A binder for this site on ribosomal protein eL18 from Methanosarcina acetivorans has to satisfy a mixed surface. Acidic helices lie beside hydrophobic side chains and polar loops, so covering the nonpolar parts also means finding partners for the charged and polar groups around them. All structures and outcomes described here are computed predictions that no measurement has verified.

Target sequence: MGKKSLVKLTRKTNPRIVSLILTLKERANGDSAPIWKDIAKRLEAPSRNYAAVNISKINRHTAEDDVLLIPGKVLGAGLLDHPVTIAALTFSDSAFEKITEAGGKCLSLEEIMEANPKGSGIRIFR

Starting nanobody: ELQLVESGGGLVQAGGSLTVSCAASGFKISRAPMGWSRQAPGKERELVAYIYLMGSKYYEDTVKGRFTISRDNAKNTLYLQMNSLKPEDTAMYYCARTDDSDGEGSYWGQGTQVTVSG

This is the structural model for those sequences.
Amino acid sequence: MGKKSLVKLTRKTNPRIVSLILTLKERANGDSAPIWKDIAKRLEAPSRNYAAVNISKINRHTAEDDVLLIPGKVLGAGLLDHPVTIAALTFSDSAFEKITEAGGKCLSLEEIMEANPKGSGIRIFR
Amino acid sequence: ELQLVESGGGLVQAGGSLTVSCAASGFKISRAPMGWSRQAPGKERELVAYIYLMGSKYYEDTVKGRFTISRDNAKNTLYLQMNSLKPEDTAMYYCARTDDSDGEGSYWGQGTQVTVSG
Repeated sequence: MGKKSLVKLTRKTNPRIVSLILTLKERANGDSAPIWKDIAKRLEAPSRNYAAVNISKINRHTAEDDVLLIPGKVLGAGLLDHPVTIAALTFSDSAFEKITEAGGKCLSLEEIMEANPKGSGIRIFR
Repeated sequence: ELQLVESGGGLVQAGGSLTVSCAASGFKISRAPMGWSRQAPGKERELVAYIYLMGSKYYEDTVKGRFTISRDNAKNTLYLQMNSLKPEDTAMYYCARTDDSDGEGSYWGQGTQVTVSG
């Protein structure tokens, strides 16, 4: 059971997420950056299908100062031993702590899109 | 348990100022995109302002320059400072945490009423 009416009403019509999807599509065209179209497509799917990536996977597959985009949630299982910049929809408290303690940064998807409109050098994890 | 409790609403004359607050518990507001929405009687809920993880801010066009969103991470509290208030700003103001890891995980407070007379 979630909260009855509020949970149901916000699930698919969240204005922030709708705005994010629309902006991603505009940026894909305007900046010739197909990464944003791919992310928009992933976010159009039901939220239960969004990515969920643990710290351990990030640690195994990245190097110092890599920049990642996760269209979903970063989970806190495992150890991170180097700094990475990660943009995601959400971070568990444990994931946030581990990323920042390793010298990395946690960004919202809106922030990385504004900072890097062409998406150069961003790796998408799923 | 995640909770968001809005406060600070009230009656204010047009041209006046008011700050509403949102106390969060069960999570740290610095770790999620946070925002304010509002709903006037007979109208759809609309986005007012958001603050993102690195502190970037978004404002709806009709409030730009008049409203300021901020957060105090030590108090785990989100604020909306509203200046130059207009009768059109009359609404119930809701604090929100919107991550969409499950869509149903968006959380709302009970709201605080702001009424602008004049």

Numbering is sequential along each chain, with no antibody scheme. At the start, the binder's CDR1 meets target Asp93, Phe96 and Glu97, CDR2 lies along target residues 106 to 111, and CDR3 reaches target Asn14, Arg16, Ser47 and Thr90. Each step edits the incumbent, the best binder so far, and is compared with it.

Step 1 examines Glu104 to Asp and Ser106 to Asn, both in CDR3. Predicted binding is about the same, and the incumbent stays. Asp104 hydrogen-bonds to target Thr13, where Glu104 has no steady partner, and Asn106 keeps the bond to target Asn14 while adding packing. Losses elsewhere, including the salt bridge from binder Arg31 to target Asp93, may offset these gains.

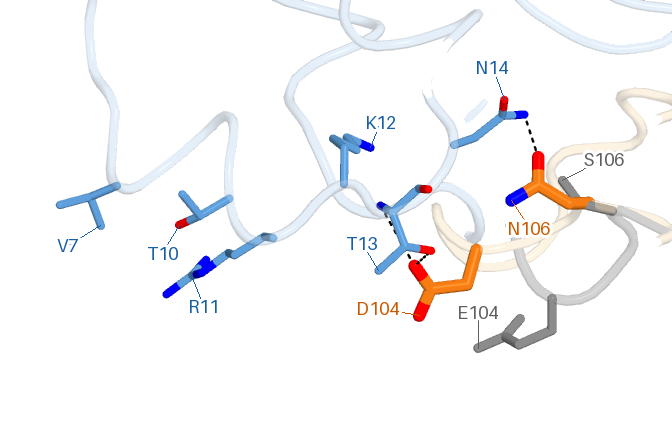
Glu104 to Asp and Ser106 to Asn near target Thr13 and Asn14, with old side chains gray, new ones orange and target residues blue. The close-ups each come from a single predicted structure, whose polar contacts are dashed; some don't hold up in repeat predictions, and the text doesn't count them.

For step 2, Tyr52 to Phe and Met54 to Ala in CDR2, the predicted outcome is a gain of affinity, and both edits are kept. Phe52 rests against target Ser108, Glu110 and Glu111 just as tyrosine does, so the hydroxyl seems dispensable. Ala54 gives up methionine's packing against target Leu107 and Glu111 but retains the backbone hydrogen bond to Glu111. No new contact explains the gain.

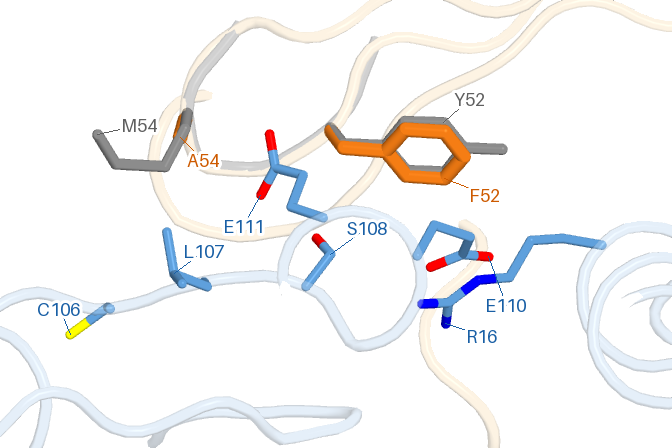
Tyr52 to Phe and Met54 to Ala beside target Leu107, Ser108, Glu110 and Glu111.

With Phe52 to Ile and Ser106 to Asp in place, the step 3 binder is expected to bind far worse, and it is set aside. It has no reliable pose. Isoleucine removes the ring that lies against target Glu110 and Glu111, and aspartate puts a charge on a partner of target Asn14. Either could be responsible.

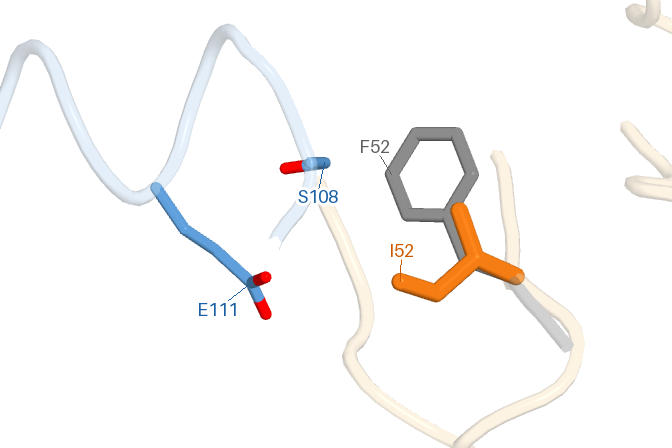
Phe52 to Ile near target Ser108 and Glu111, with the old binder laid onto the new pose.

In step 4, our model estimates that Pro33 to Leu in CDR1 and Thr98 to Trp in CDR3 greatly diminish binding, so neither is kept. Leu33 leans on target Arg16, which proline only grazes. Trp98, however, loses threonine's backbone hydrogen bonds to target Asn14 and Arg16, and the pose shifts. The indole may be too bulky to let this backbone approach.

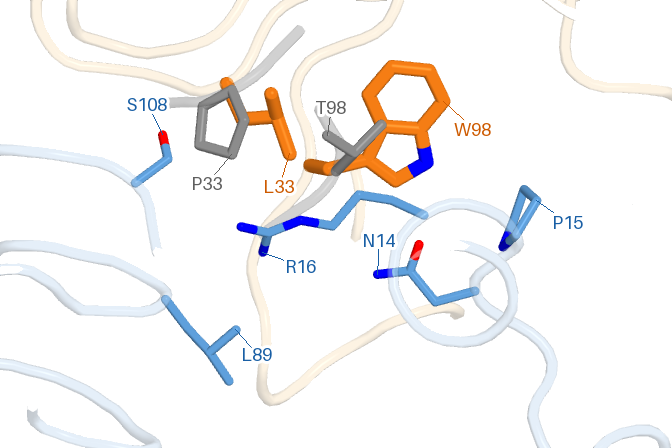
Pro33 to Leu and Thr98 to Trp near target Asn14, Pro15 and Arg16.

Lys57 to Thr in CDR2 and Ser101 to Pro in CDR3, step 5, appear to improve modelled binding, and both join the incumbent. Neither residue at 57 has a steady target contact. Ser101 only brushes target Ser47, whereas Pro101 packs against target Ser47 and Tyr50, and binder Asp102 gains hydrogen bonds to target Thr13 and Ser47. Proline may steady the loop while supplying nonpolar surface, though its share of the gain is not isolated.

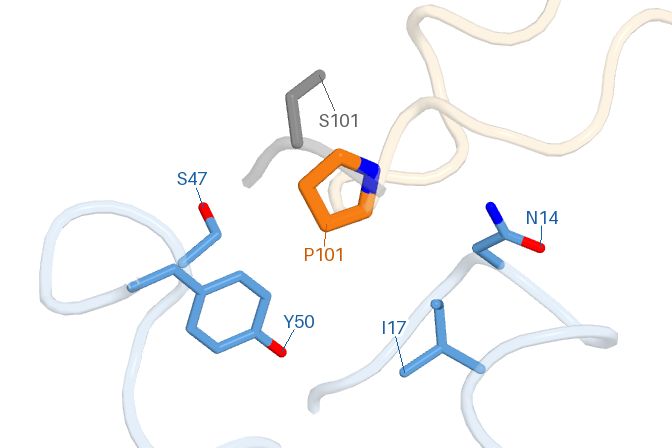
Ser101 to Pro beside target Ser47 and Tyr50.

The step 6 variant, Arg31 to Trp with Phe52 to Lys, shows a large loss of predicted affinity and is dropped. The model cannot place it with confidence. Tryptophan cannot replace arginine's salt bridges to target Asp93 and Glu97. Lysine complements the nearby target glutamates in charge, but lacks the flat packing face of Phe52.

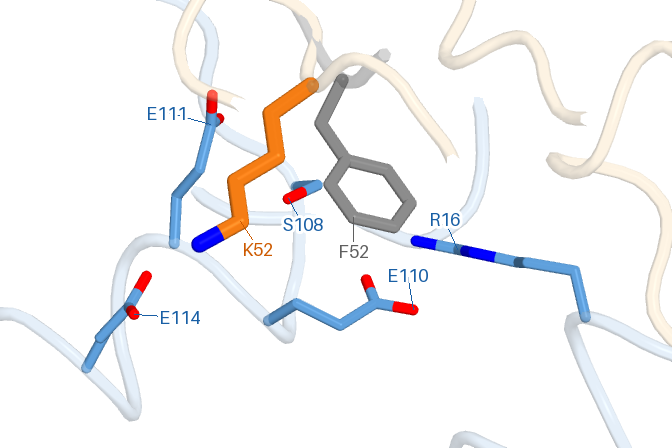
Phe52 to Lys among target Ser108, Glu110, Glu111 and Glu114.

Step 7 examines Ala54 to Gly and Thr98 to Ile. Predicted binding is greatly diminished, and the incumbent stands. No dependable pose emerges. Both original residues bond through their backbones, Ala54 to target Glu111 and Thr98 to target Asn14 and Arg16. Glycine's flexibility or isoleucine's extra bulk could disturb that geometry.

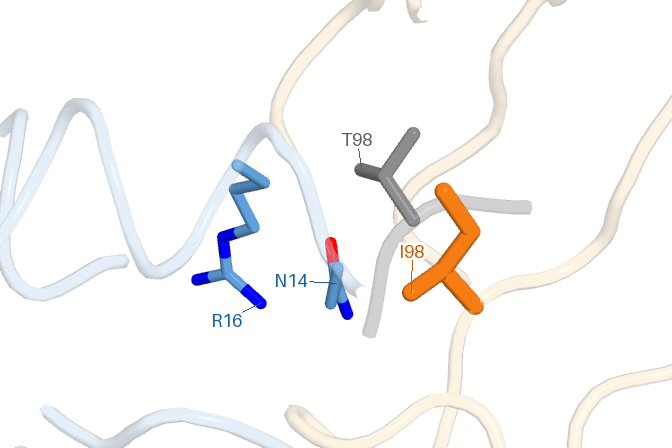
Thr98 to Ile beside target Asn14 and Arg16.

For step 8, Arg31 to His in CDR1 and Ser56 to Thr in CDR2, the predicted outcome is higher affinity, and both carry forward. His31 trades two salt bridges for a hydrogen bond and packing with target Asp93, while staying against target Phe96 and Glu97. Binder Lys28 takes over the bridge to Glu97. Thr56 keeps all of serine's contacts with target Glu111. A compact ring may suit the helix surface, and threonine may stiffen CDR2, but the effects cannot be separated.

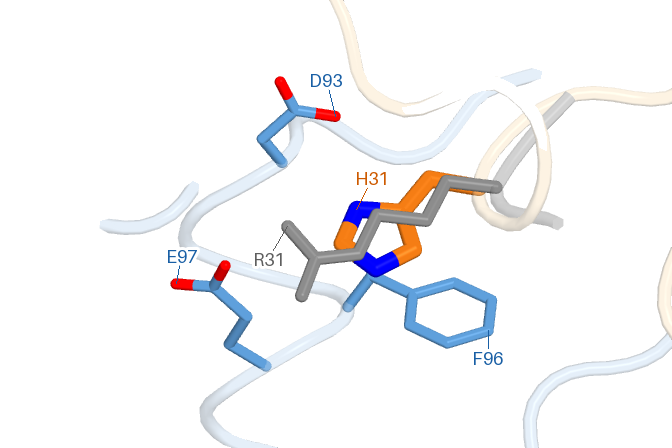
Arg31 to His against target Asp93, Phe96 and Glu97.

With Phe27 to Arg and Ser30 to Val in CDR1, the step 9 binder is predicted to bind worse and is not retained. Arg27 forms a salt bridge with target Asp93, which phenylalanine hardly reaches, while position 30 still only skims target Phe96. Binder Thr98 loses its backbone bond to target Arg16. The lost ring may help support the loop, although the contacts do not establish this.

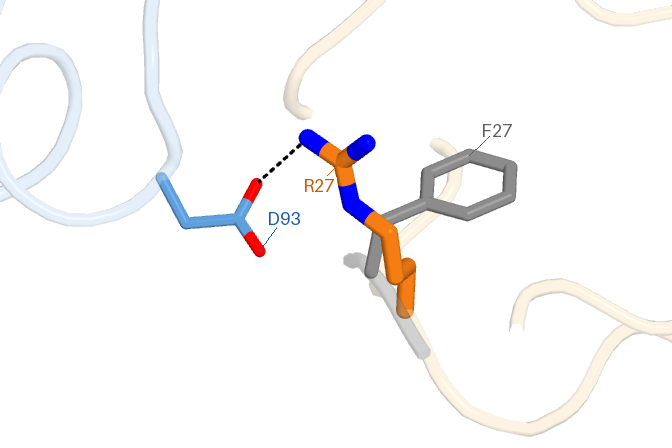
Phe27 to Arg beside target Asp93.

In step 10, our model estimates that Asp99 to Trp and Asp100 to Tyr in CDR3 sharply weaken binding, and both are discarded. Trp99 touches target Lys73 and Thr90, and its backbone bond moves from Thr90 to target Asn14. Tyr100 spreads over target Lys12, Asn14, Ile17, Ser47 and Tyr50, but both it and binder Thr98 lose backbone bonds to Asn14. The added packing seems a poor exchange for the loop's polar network.

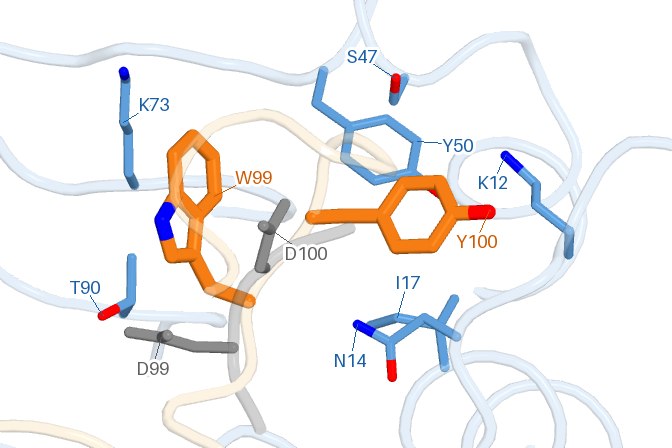
Asp99 to Trp and Asp100 to Tyr among target Asn14, Tyr50, Lys73 and Thr90.

Phe27 to Asn and Ala54 to Lys, step 11, appear to impair modelled binding, leaving the incumbent unchanged. Asn27 gains a hydrogen bond to target Asp93. Lys54 keeps its backbone bond and adds packing against target Leu107 and Glu111. These contacts do not explain the decline, though removal of Phe27 is shared with step 9.

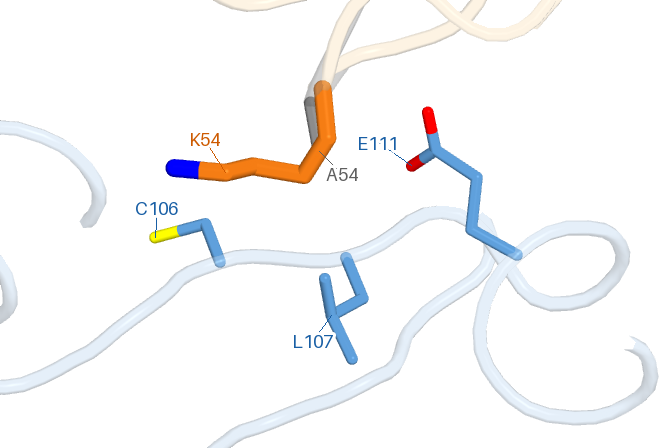
Ala54 to Lys near target Cys106, Leu107 and Glu111.

The step 12 variant, Phe52 to Ala with Pro101 to Ile, has lower predicted affinity and is passed over. Ala52 reaches only target Glu111, giving up Ser108 and Glu110. Ile101 extends proline's contacts to target Gly72 and Thr90, but binder Tyr50, Leu53 and Asp99 each lose a hydrogen bond. Wider contact at 101 apparently cannot make up for these losses.

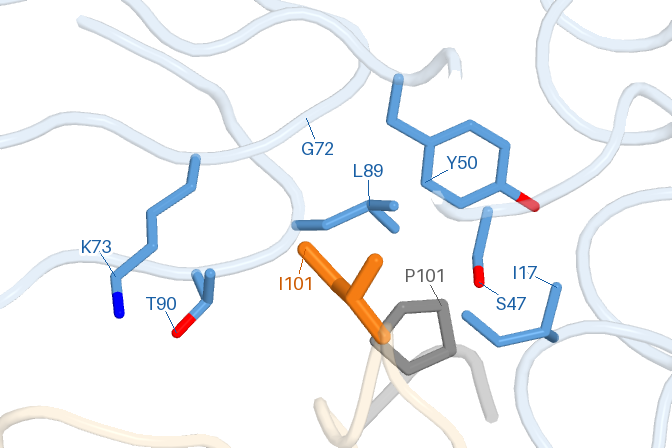
Pro101 to Ile among target Ser47, Tyr50, Gly72, Leu89 and Thr90.

Step 13 examines Lys28 to Thr and Thr98 to Ile. Predicted binding is essentially unaffected, and neither is adopted. Thr28 exchanges the salt bridge with target Glu97 for a backbone bond to target Asp93. Ile98 holds on to target Arg16 but loses the bond to Asn14. A new salt bridge from binder Glu104 to target Lys12 may compensate.

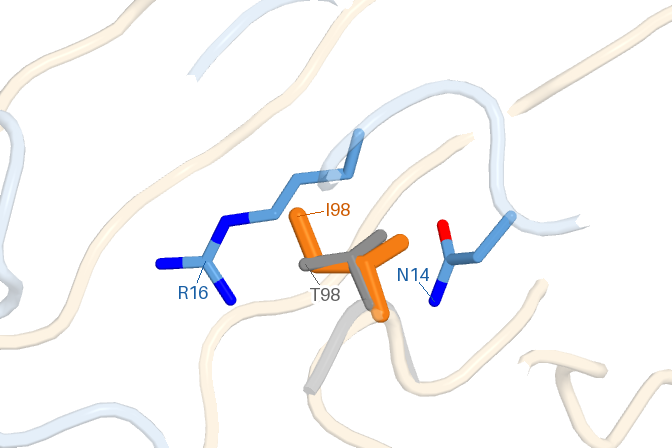
Thr98 to Ile near target Asn14 and Arg16.

For step 14, Ala54 to Gln and Thr98 to Ile, the predicted outcome is little change in affinity, so the incumbent remains. Gln54 adds a hydrogen bond to the backbone of target Cys106 and packs against target Leu107 and Glu111. Ile98 preserves both of threonine's backbone bonds. Since isoleucine is tolerated twice, glycine is the likelier cause of the loss in step 7, although the incumbent there differs.

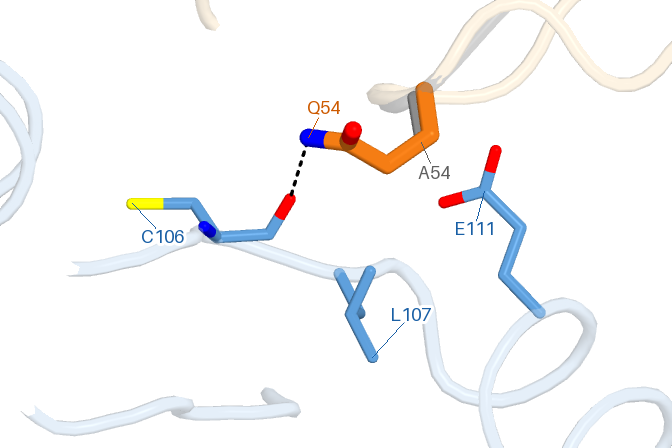
Ala54 to Gln beside target Cys106, Leu107 and Glu111.

The best design overall comes from step 8 and carries His31, Phe52, Ala54, Thr56, Thr57 and Pro101. It is predicted to bind far better than the start, with a confidently modelled interface.

Final sequence: ELQLVESGGGLVQAGGSLTVSCAASGFKISHAPMGWSRQAPGKERELVAYIFLAGTTYYEDTVKGRFTISRDNAKNTLYLQMNSLKPEDTAMYYCARTDDPDGEGSYWGQGTQVTVSG

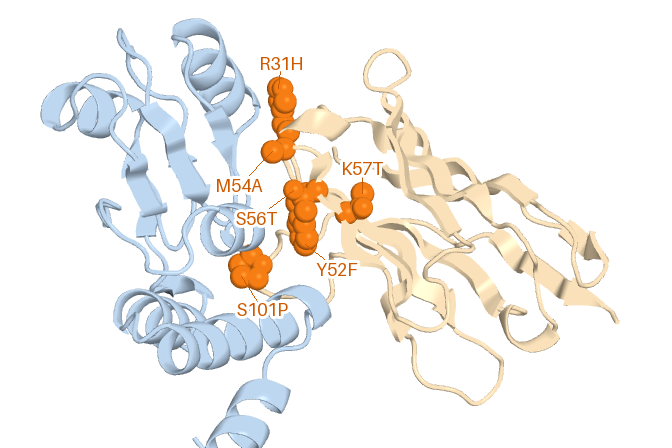
The final complex, with the target pale blue, the binder pale orange and side chains that differ from the start as orange spheres.

The predictions favor a CDR2 with an aromatic ring at 52, a hydrophobic Leu53 against target Phe91, Phe96, Cys106 and Leu107, and backbone bonds from residues 53 to 56 to target Glu111. Alanine suffices at 54, and a small hydroxyl side chain suits 56. In CDR1 they favor His31 against the target's Asp93 helix, with Phe27 retained. In CDR3 they favor a modest, branched residue at 98, the aspartates at 99 and 100, and proline at 101, which together present the backbone to target Asn14, Arg16 and Thr90.

Because the edits come in pairs, the cautions are inferences: avoid nonaromatic residues at 52, glycine at 54 and large aromatics at 98 to 100. Extra side-chain contacts often bring no predicted gain here, particularly when backbone hydrogen bonds are lost in return.